# Substitutions in a nanobody against ribosomal RNA large subunit methyltransferase H

The target is ribosomal RNA large subunit methyltransferase H: MRIIVLSVGRLRPPFSDDVQHYQRLLARHYRLQLIEVREDEAVAKRLPERAFVSRLDRGGRAYDSQEFARWLEERRMSGLDLCFVIGGPYGHGPGIEHVDHLLSFGPATLPHQLARVVLLEQIFRGHKILAGEPYHH

The starting binder is a nanobody, numbered sequentially along its chain: EVQLVESGGGVVQPGGSLRLSCAASGFTFGDRAMSWVRQAPGKGPEWVSRILYDGSSIYYADSVKGRFTISRDNSKNTLYLQMNSLRPEDTALYYCARWSYRKQSLDSSSQGTLVTVSS

Computed backbone of the complex, before any changes:
């Protein structure tokens, strides 16, 4: 399964170090592609045609760790690429908001750089659960 | 081949109700957000409603809120639109659509189903 993380805004140290750490861990199990765009309006043009698109949104669906692991397995079995979107216009209607899913990491709005780290850590945690491996910090 | 086939349109008096159906095939319906779009005579397409892949979030155009209800049955690959309290301005060709990221637009390859609201 290819996992694409499409983000608005530039990743900077120290967040870039944390992202690189999880990129290396995840690369053993997934084709991971990180894409950055400068502006919200550029997101739609970079969305892959054959992907299930999940947008991070504090009002989206929240999962416990077991639920998220099962959801990742469902996405893997679907045969579609999995694309996460961080940033871009928030709303509903005919714009780029025509995503398949909304994902929440809780009610608080996360800064976009931190949200990238959290997303990758959660994907890695989900992988460890699916593999039956303990996850320790 | 993607196919979307609408049904359930017809002629109805103001204040009446209709239920539209959309049968989908040729793609994994249960993995995609779906929309209803309408086109009134002499006007461009107007988005009506959207439902996410699992039904977890639902959106409506302001003009139809409280009167229309979108739903889906993923086990039957079918999308629905329940239309209540119909008005003459709801007269339009109705069709279901999915988003095409390549085209950056709602993609519908169907003829739709005609709804006419008149005395």
């Amino acid at each position: 399964m290819r996992i694409i993380v499409l983000s608005v805004g530039r990743l900077r140290p120290p967040f870039s170090d944390d992202v690189q750490h999880y990129q290396r861990l995840l690369a053993r199990h997934y084709r991971l592609q990180l894409i950055e765009v400068r502006e919200d309006e550029a997101v739609a043009k970079r969305l892959p045609e054959r992907a299930f698109v999940s947008r991070l949104d504090r009002g989206g669906r929240a999962y416990d760790s077991q639920e998220f692991a099962r959801w990742l397995e469902e996405r893997r079995m679907s045969g579609l690429d999995l694309c996460f979107v961080i940033g871009g216009p928030y709303g509903h209607g005919p714009g780029i908001e025509h995503v398949d899913h909304l994902l929440s990491f809780g009610p608080a709005t996360l800064p976009h750089q931190l949200a990238r780290v959290v997303l990758l850590e959660q994907i890695f945690r989900g992988h460890k659960i699916l593999a039956g491996e303990p996850y320790h910090h | 081949e993607v196919q979307l086939v609408e049904s359930g349109g017809g002629v109805v008096q103001p204040g009446g109700s209709l239920r539209l159906s959309c049968a989908a095939s040729g793609f994994t319906f249960g993995d995609r957000a779906m929309s209803w779009v309408r086109q009134a005579p002499g006007k461009g397409p107007e988005w009506v409603s959207r439902i996410l892949y699992d039904g977890s979030s639902i959106y409506y155009a302001d003009s139809v809120k409280g009167r229309f209800t979108i739903s889906r049955d993923n086990s039957k690959n079918t999308l629905y639109l329940q239309m209540n309290s119909l008005r003459p301005e709801d007269t339009a060709l109705y069709y279901c659509a999915r988003w095409s990221y390549r085209k950056q637009s709602l993609d519908s390859s169907s003829q739709g189903t005609l709804v006419t609201v008149s005395s």

Every structure and every change in binding described here is a computed prediction, and none has been measured.

1. The first step makes R50Q and R102Y in the starting design, the initial incumbent. Binder Arg50 hydrogen-bonds to the backbone of target Glu97 and rests against His98, while binder Arg102 bonds through its own backbone to target Glu49. The pair is predicted to impair binding severely. No reliable bound arrangement emerges, so the loss cannot be traced to a particular contact.

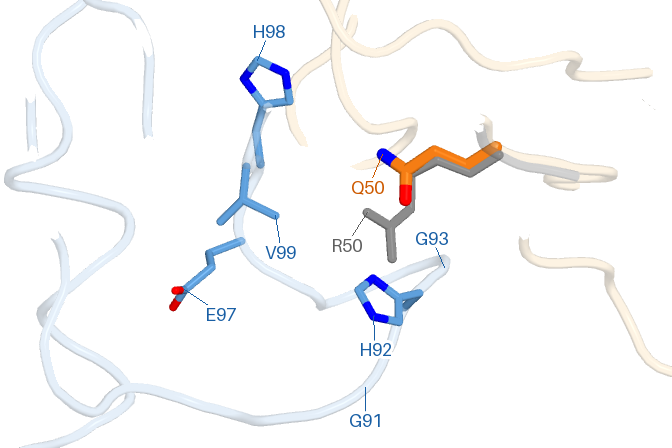
R50Q near target Glu97 and His98, with the old side chain in gray, the new one in orange and target residues in blue. Only one of the repeated predictions is pictured each time, with dashes for its possible hydrogen bonds; a bond that most other predictions lack is treated as absent in the text.

2. Y53F, S57G and W99M come together. Binder Tyr53 lies against target Phe52 and His101, hydrogen-bonds to Trp71 and pairs backbone to backbone with Asp100. Binder Ser57 has no lasting partner, and Trp99 leans on target His98. The result is a large predicted loss, with no dependable model of the complex. Removing the tyrosine hydroxyl or the broad tryptophan ring could each contribute.

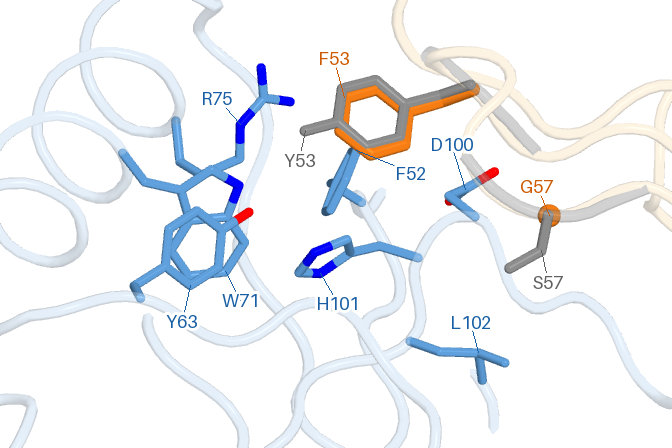
Y53F and S57G, with target Phe52, Trp71, His101 and Leu102.

3. This step combines S100N, R102K and L106N. Binder Ser100 and Leu106 only graze target Glu49 and His98, respectively, and Arg102 has its backbone bond to Glu49. The set is expected to reduce affinity sharply. The binder's placement becomes uncertain, which the old contacts do little to explain, since lysine offers the same backbone as arginine.

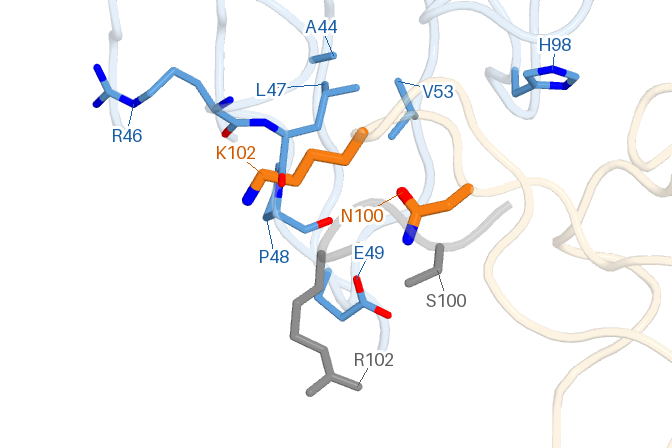
R102K and S100N overlaid on the incumbent's pose, near target Leu47, Pro48 and Glu49.

4. Y53I and Y101W alter two binder tyrosines. Tyr53 engages target Phe52, Trp71, Asp100 and His101. Tyr101 sits against target Leu47, Glu49 and Val53, bonding through its backbone to Glu49 and also to the backbone of His98. A large loss is predicted, and the complex cannot be modelled with confidence. Isoleucine lacks the flat ring and hydroxyl, and tryptophan needs more room, so either might be responsible.

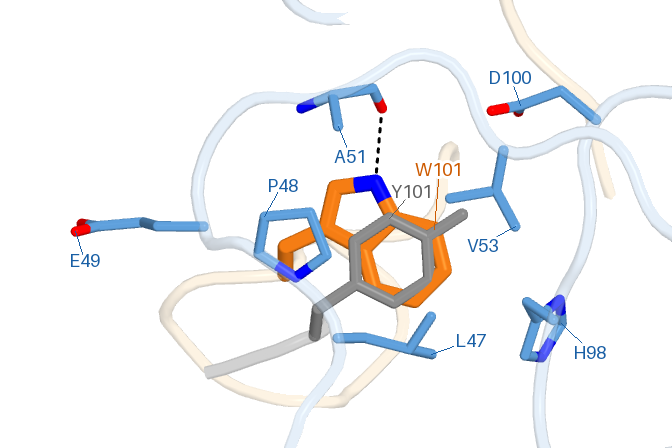
Y101W among target Leu47, Glu49, Val53 and His98.

5. Y59I replaces a binder ring that rests on His92, in a target loop. Predicted binding is essentially unchanged, and the incumbent stays. Ile59 still meets His92, suggesting that a nonpolar side chain can serve here without a ring or hydroxyl.

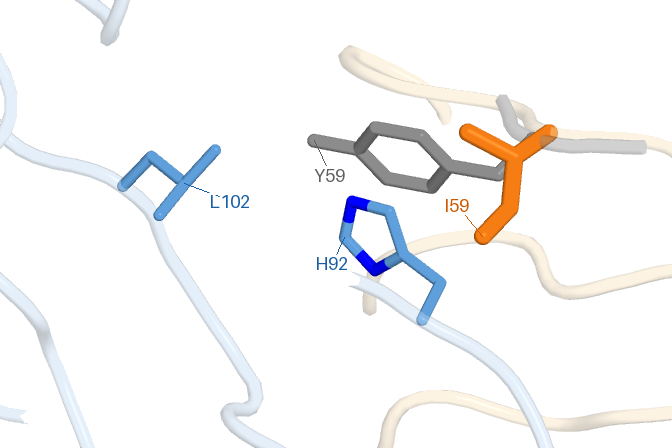
Y59I beside target His92 and Leu102.

6. Next are R32Y, Y59H and W99H. Binder Arg32 forms a salt bridge with target Asp100, while Tyr59 and Trp99 contact target His92 and His98, respectively. Together they are predicted to impair binding greatly, leaving no trustworthy bound structure. Tyrosine cannot replace the positive charge facing Asp100, a plausible cause, though the new histidines may also matter.

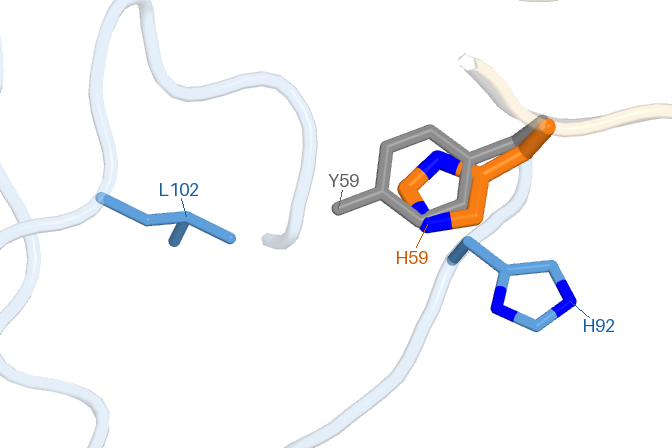
Y59H superimposed on the incumbent's pose, near target His92 and Leu102.

7. Y59S and Q104S shorten binder Tyr59, which lies on target His92, and Gln104, which brushes target Ala44 and Lys45. This is expected to reduce affinity. Ser59 still touches His92 and binder Leu52 gains target Val99, but hydrogen bonds disappear from binder Tyr53 to Trp71 and from Tyr101 to Glu49 and His98. The cost may therefore come from a shift across the wider interface.

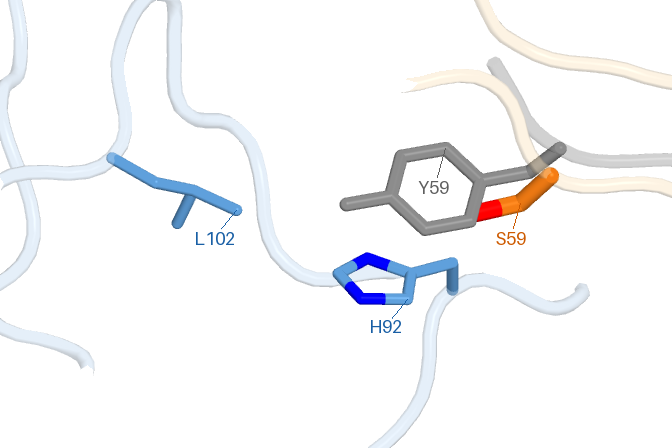
Y59S with target His92 and Leu102.

8. R102D reverses the charge of the binder residue whose backbone bonds to target Glu49. The predicted loss is large. No credible docked arrangement remains to inspect, but repulsion between the new aspartate and Glu49 is a reasonable inference. A side chain can matter even when the visible bond belongs to the backbone.

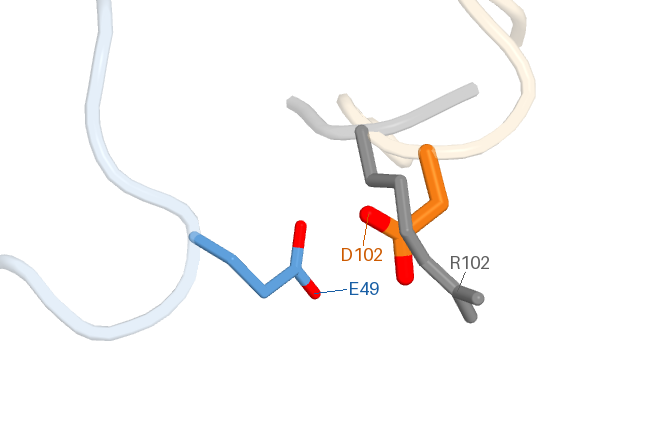
R102D next to target Glu49.

9. R50D reverses the charge of binder Arg50, which contacts target His98 and the backbone of Glu97. The substitution is predicted to impair binding. Asp50 loses the hydrogen bond and only skims target Gly93 and His98. A carboxylate is probably a poor neighbour for the acidic Glu97, and it offers little packing in return.

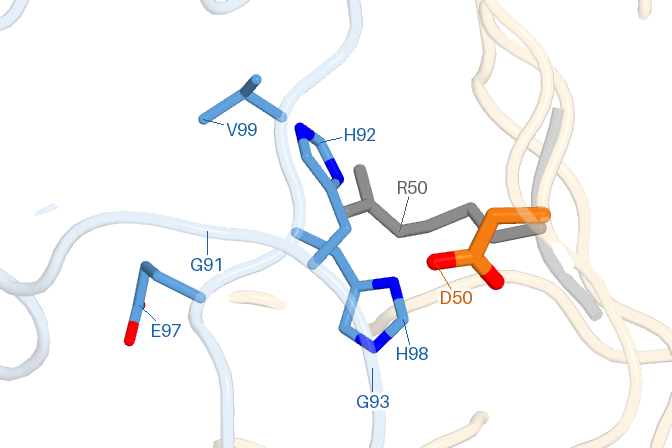
R50D near target Gly93, Glu97 and His98.

10. D31Q, W99H and Y101L are made together. Binder Asp31 forms a salt bridge with target Arg75 and touches Leu80. Binder Trp99 meets target His98, while Tyr101 spans Leu47, Glu49, Val53 and His98. The combination is expected to reduce affinity greatly, and its binding geometry is unresolved. It removes a charge pair and much aromatic surface at once, so the effects cannot be separated.

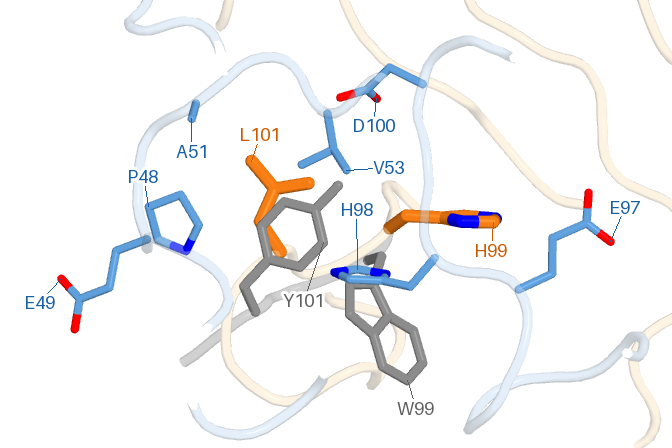
Y101L and W99H, with target Glu49, Val53, Glu97 and His98.

11. S57D adds a charge at binder Ser57, which has no persistent contact with the target. A predicted loss follows. Asp57 lightly touches target Leu102, and binder Arg32 gains a bond to the backbone of target Glu49. These contacts do not explain the result, though drawing an unpaired carboxylate partly out of water could be costly.

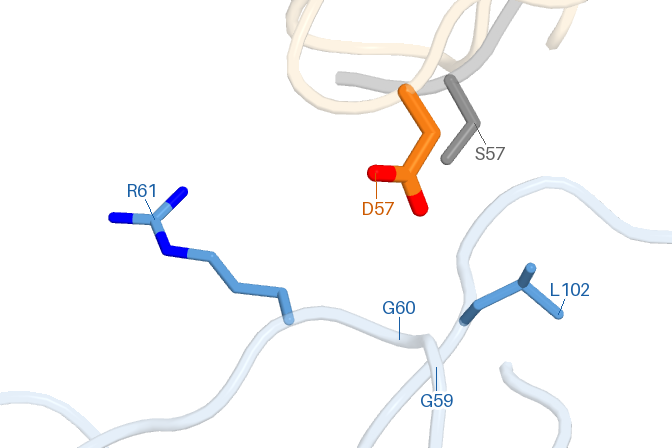
S57D near target Arg61 and Leu102.

12. Q104Y puts an aromatic ring in place of binder Gln104, which just reaches Ala44 and Lys45 on a target helix. It is predicted to impair binding severely, and the binder has no well-defined placement. The rigid ring may be too bulky for this spot, since light contact need not mean spare room.

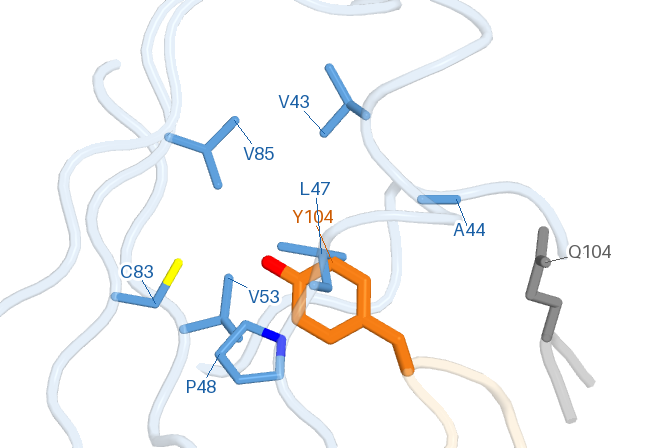
Q104Y laid onto the incumbent's pose, near target Ala44, Leu47 and Val53.

13. D31N, R32N and R50K change three charged binder residues. Asp31 pairs with target Arg75, Arg32 with target Asp100, and Arg50 bonds to the backbone of target Glu97. The outcome is a large predicted loss without a convincing complex. Neutral asparagines cannot preserve the salt bridges, which may be part of the cause. The starting design is still the incumbent.

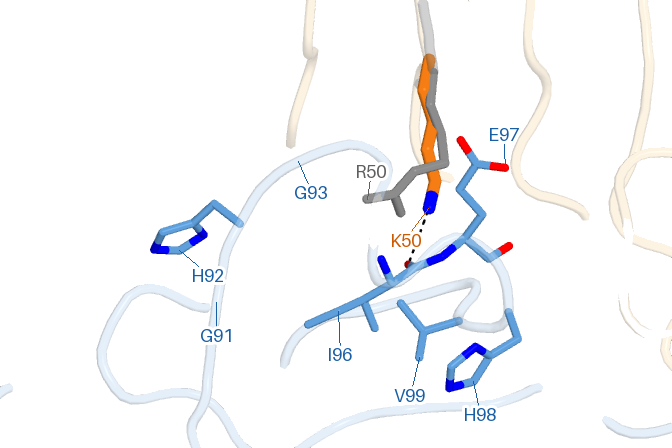
R50K near target Ile96, Glu97 and His98.

14. Y101R replaces the binder tyrosine that lies across target Leu47, Glu49 and Val53 and bonds to Glu49 and His98. It is predicted to improve binding, and the variant becomes the incumbent. Arg101 hydrogen-bonds to the backbone of target Leu47 and runs along Leu47, Pro48 and Glu49. Binder Trp99 and Leu106 now reach target Glu97, and Gln104 bonds to the backbone of target Ala44. Arginine probably suits this loop because its flexible stem can pack while its positive tip complements the acidic surroundings.

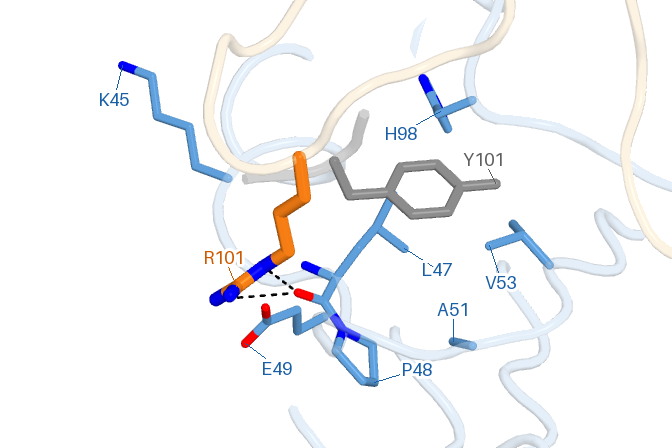
Y101R among target Leu47, Pro48, Glu49 and Val53.

15. R32L and Y53I are applied to the new incumbent. Binder Arg32 pairs with target Asp100 and bonds to the backbone of Ala51, while Tyr53 contacts target Phe52, Trp71, Asp100 and His101. The pair is expected to reduce affinity steeply, and no bound orientation can be trusted. Neither aliphatic side chain can hydrogen-bond or pair with a charge, a likely reason, although their separate costs are unknown.

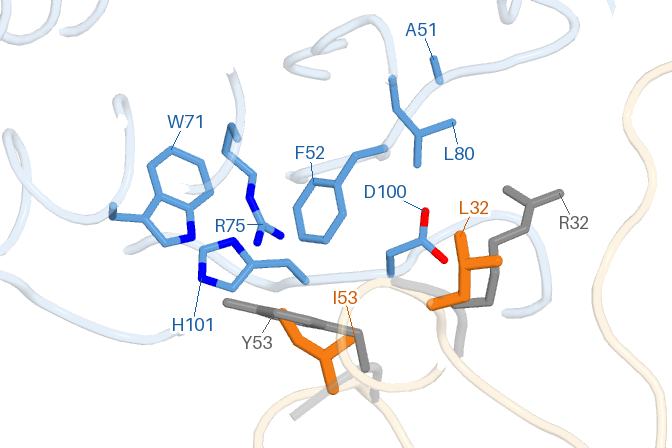
Y53I and R32L, with target Ala51, Phe52, Trp71 and Asp100.

16. This step makes D31V, Y59N and L106F. Binder Asp31 pairs with target Arg75 and touches Leu80, Tyr59 rests on target His92, and Leu106 on target Glu97. The result is a predicted gain, and all three are carried forward. Val31 meets target Phe52, Asn59 only grazes His92, and Phe106 has no stable partner. Binder Arg101 gains a salt bridge to target Asp100, a bond to the Ala51 backbone and contact with Val53, while binder Gln104 stops packing against Lys45. The nonpolar contact and the reseated arginine may outweigh the lost Arg75 bridge, but no single substitution can take the credit.

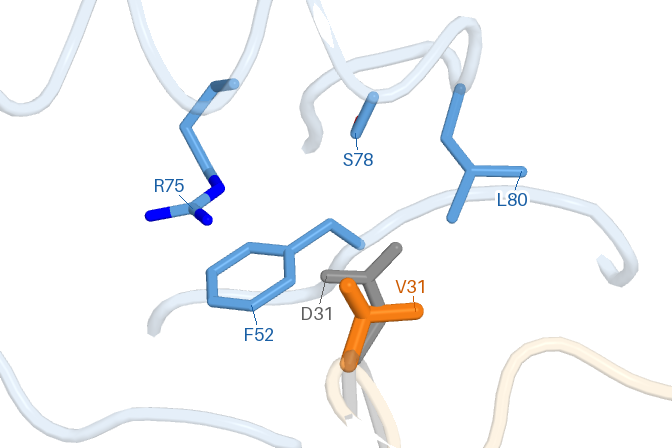
D31V near target Phe52, Arg75 and Leu80.

17. S57Q accompanies two reversions, N59Y and R101Y. Binder Ser57 and Asn59 brush target Leu102 and His92, respectively. Binder Arg101 lies on target Leu47 and Val53, bonds to the Ala51 and His98 backbones and pairs with Asp100. The set is predicted to impair binding and is dropped. Gln57 bonds to the Leu102 backbone, Tyr59 covers His92 and Leu102, and Tyr101 still packs and hydrogen-bonds but cannot form the salt bridge. Binder Arg32 and Arg50 gain bonds to the target backbone, while Val31 leaves target Phe52. Losing the charge pair plausibly costs more than the added contacts repay.

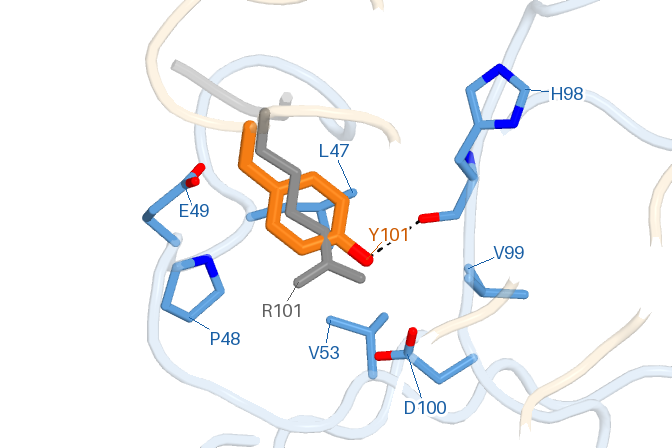
R101Y among target Leu47, Val53, His98 and Asp100.

18. R50T is paired with I58K. In the incumbent, binder Arg50 lies against target Glu97 and forms a salt bridge with it, while binder Ile58 makes no regular contact. The pair is expected to enhance affinity and is kept. Thr50 nestles against target Ile96 and Glu97, binder Leu52 also reaches Ile96, and Lys58 finds no steady partner. A compact, neutral residue at 50 may let this target helix sit closer, though an indirect contribution from Lys58 cannot be excluded.

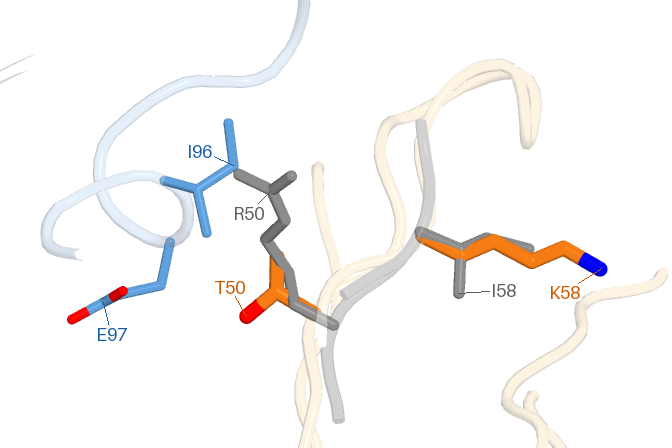
R50T and I58K, with target Ile96 and Glu97.

The best design overall carries D31V, R50T, I58K, Y59N, Y101R and L106F, with a confidently modelled interface and a large predicted gain over the start. Its sequence is: EVQLVESGGGVVQPGGSLRLSCAASGFTFGVRAMSWVRQAPGKGPEWVSTILYDGSSKNYADSVKGRFTISRDNSKNTLYLQMNSLRPEDTALYYCARWSRRKQSFDSSSQGTLVTVSS

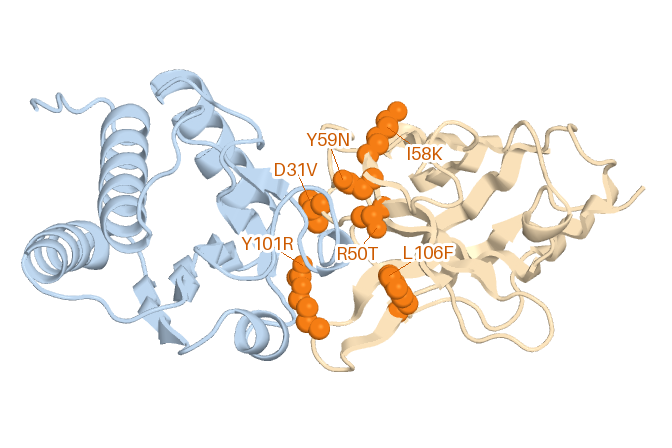
The whole final complex, with the target in pale blue, the binder in pale orange and the side chains that differ from the start as orange spheres.

The predictions favor a binder organized around target Asp100, with salt bridges from binder Arg32 and Arg101 and backbone hydrogen bonds from Ala33 and Tyr53. Arginine at 101 has the clearest support, as the only substitution to give a predicted gain alone. Nearby, the best model keeps a ring with a hydroxyl at binder 53, against target Phe52 and His101 and bonded to Trp71 and Arg75, and an acid at binder 54 facing target Arg61.

Along the target helix from Ile96 to His98, the predictions favor packing by compact Thr50, nonpolar Leu52 and aromatic Trp99, joined in the final model by binder Phe106. Binder position 31 accepts valine, which ends up against target Leu80. Position 59, facing target His92, accepts isoleucine or, in combination, asparagine.

The predictions disfavor aspartate at binder positions 50, 57 and 102, and tyrosine in place of Gln104. They also favor retaining Arg32, Tyr53 and Trp99: every variant replacing one shows a large predicted loss, although none of these residues is ever changed alone.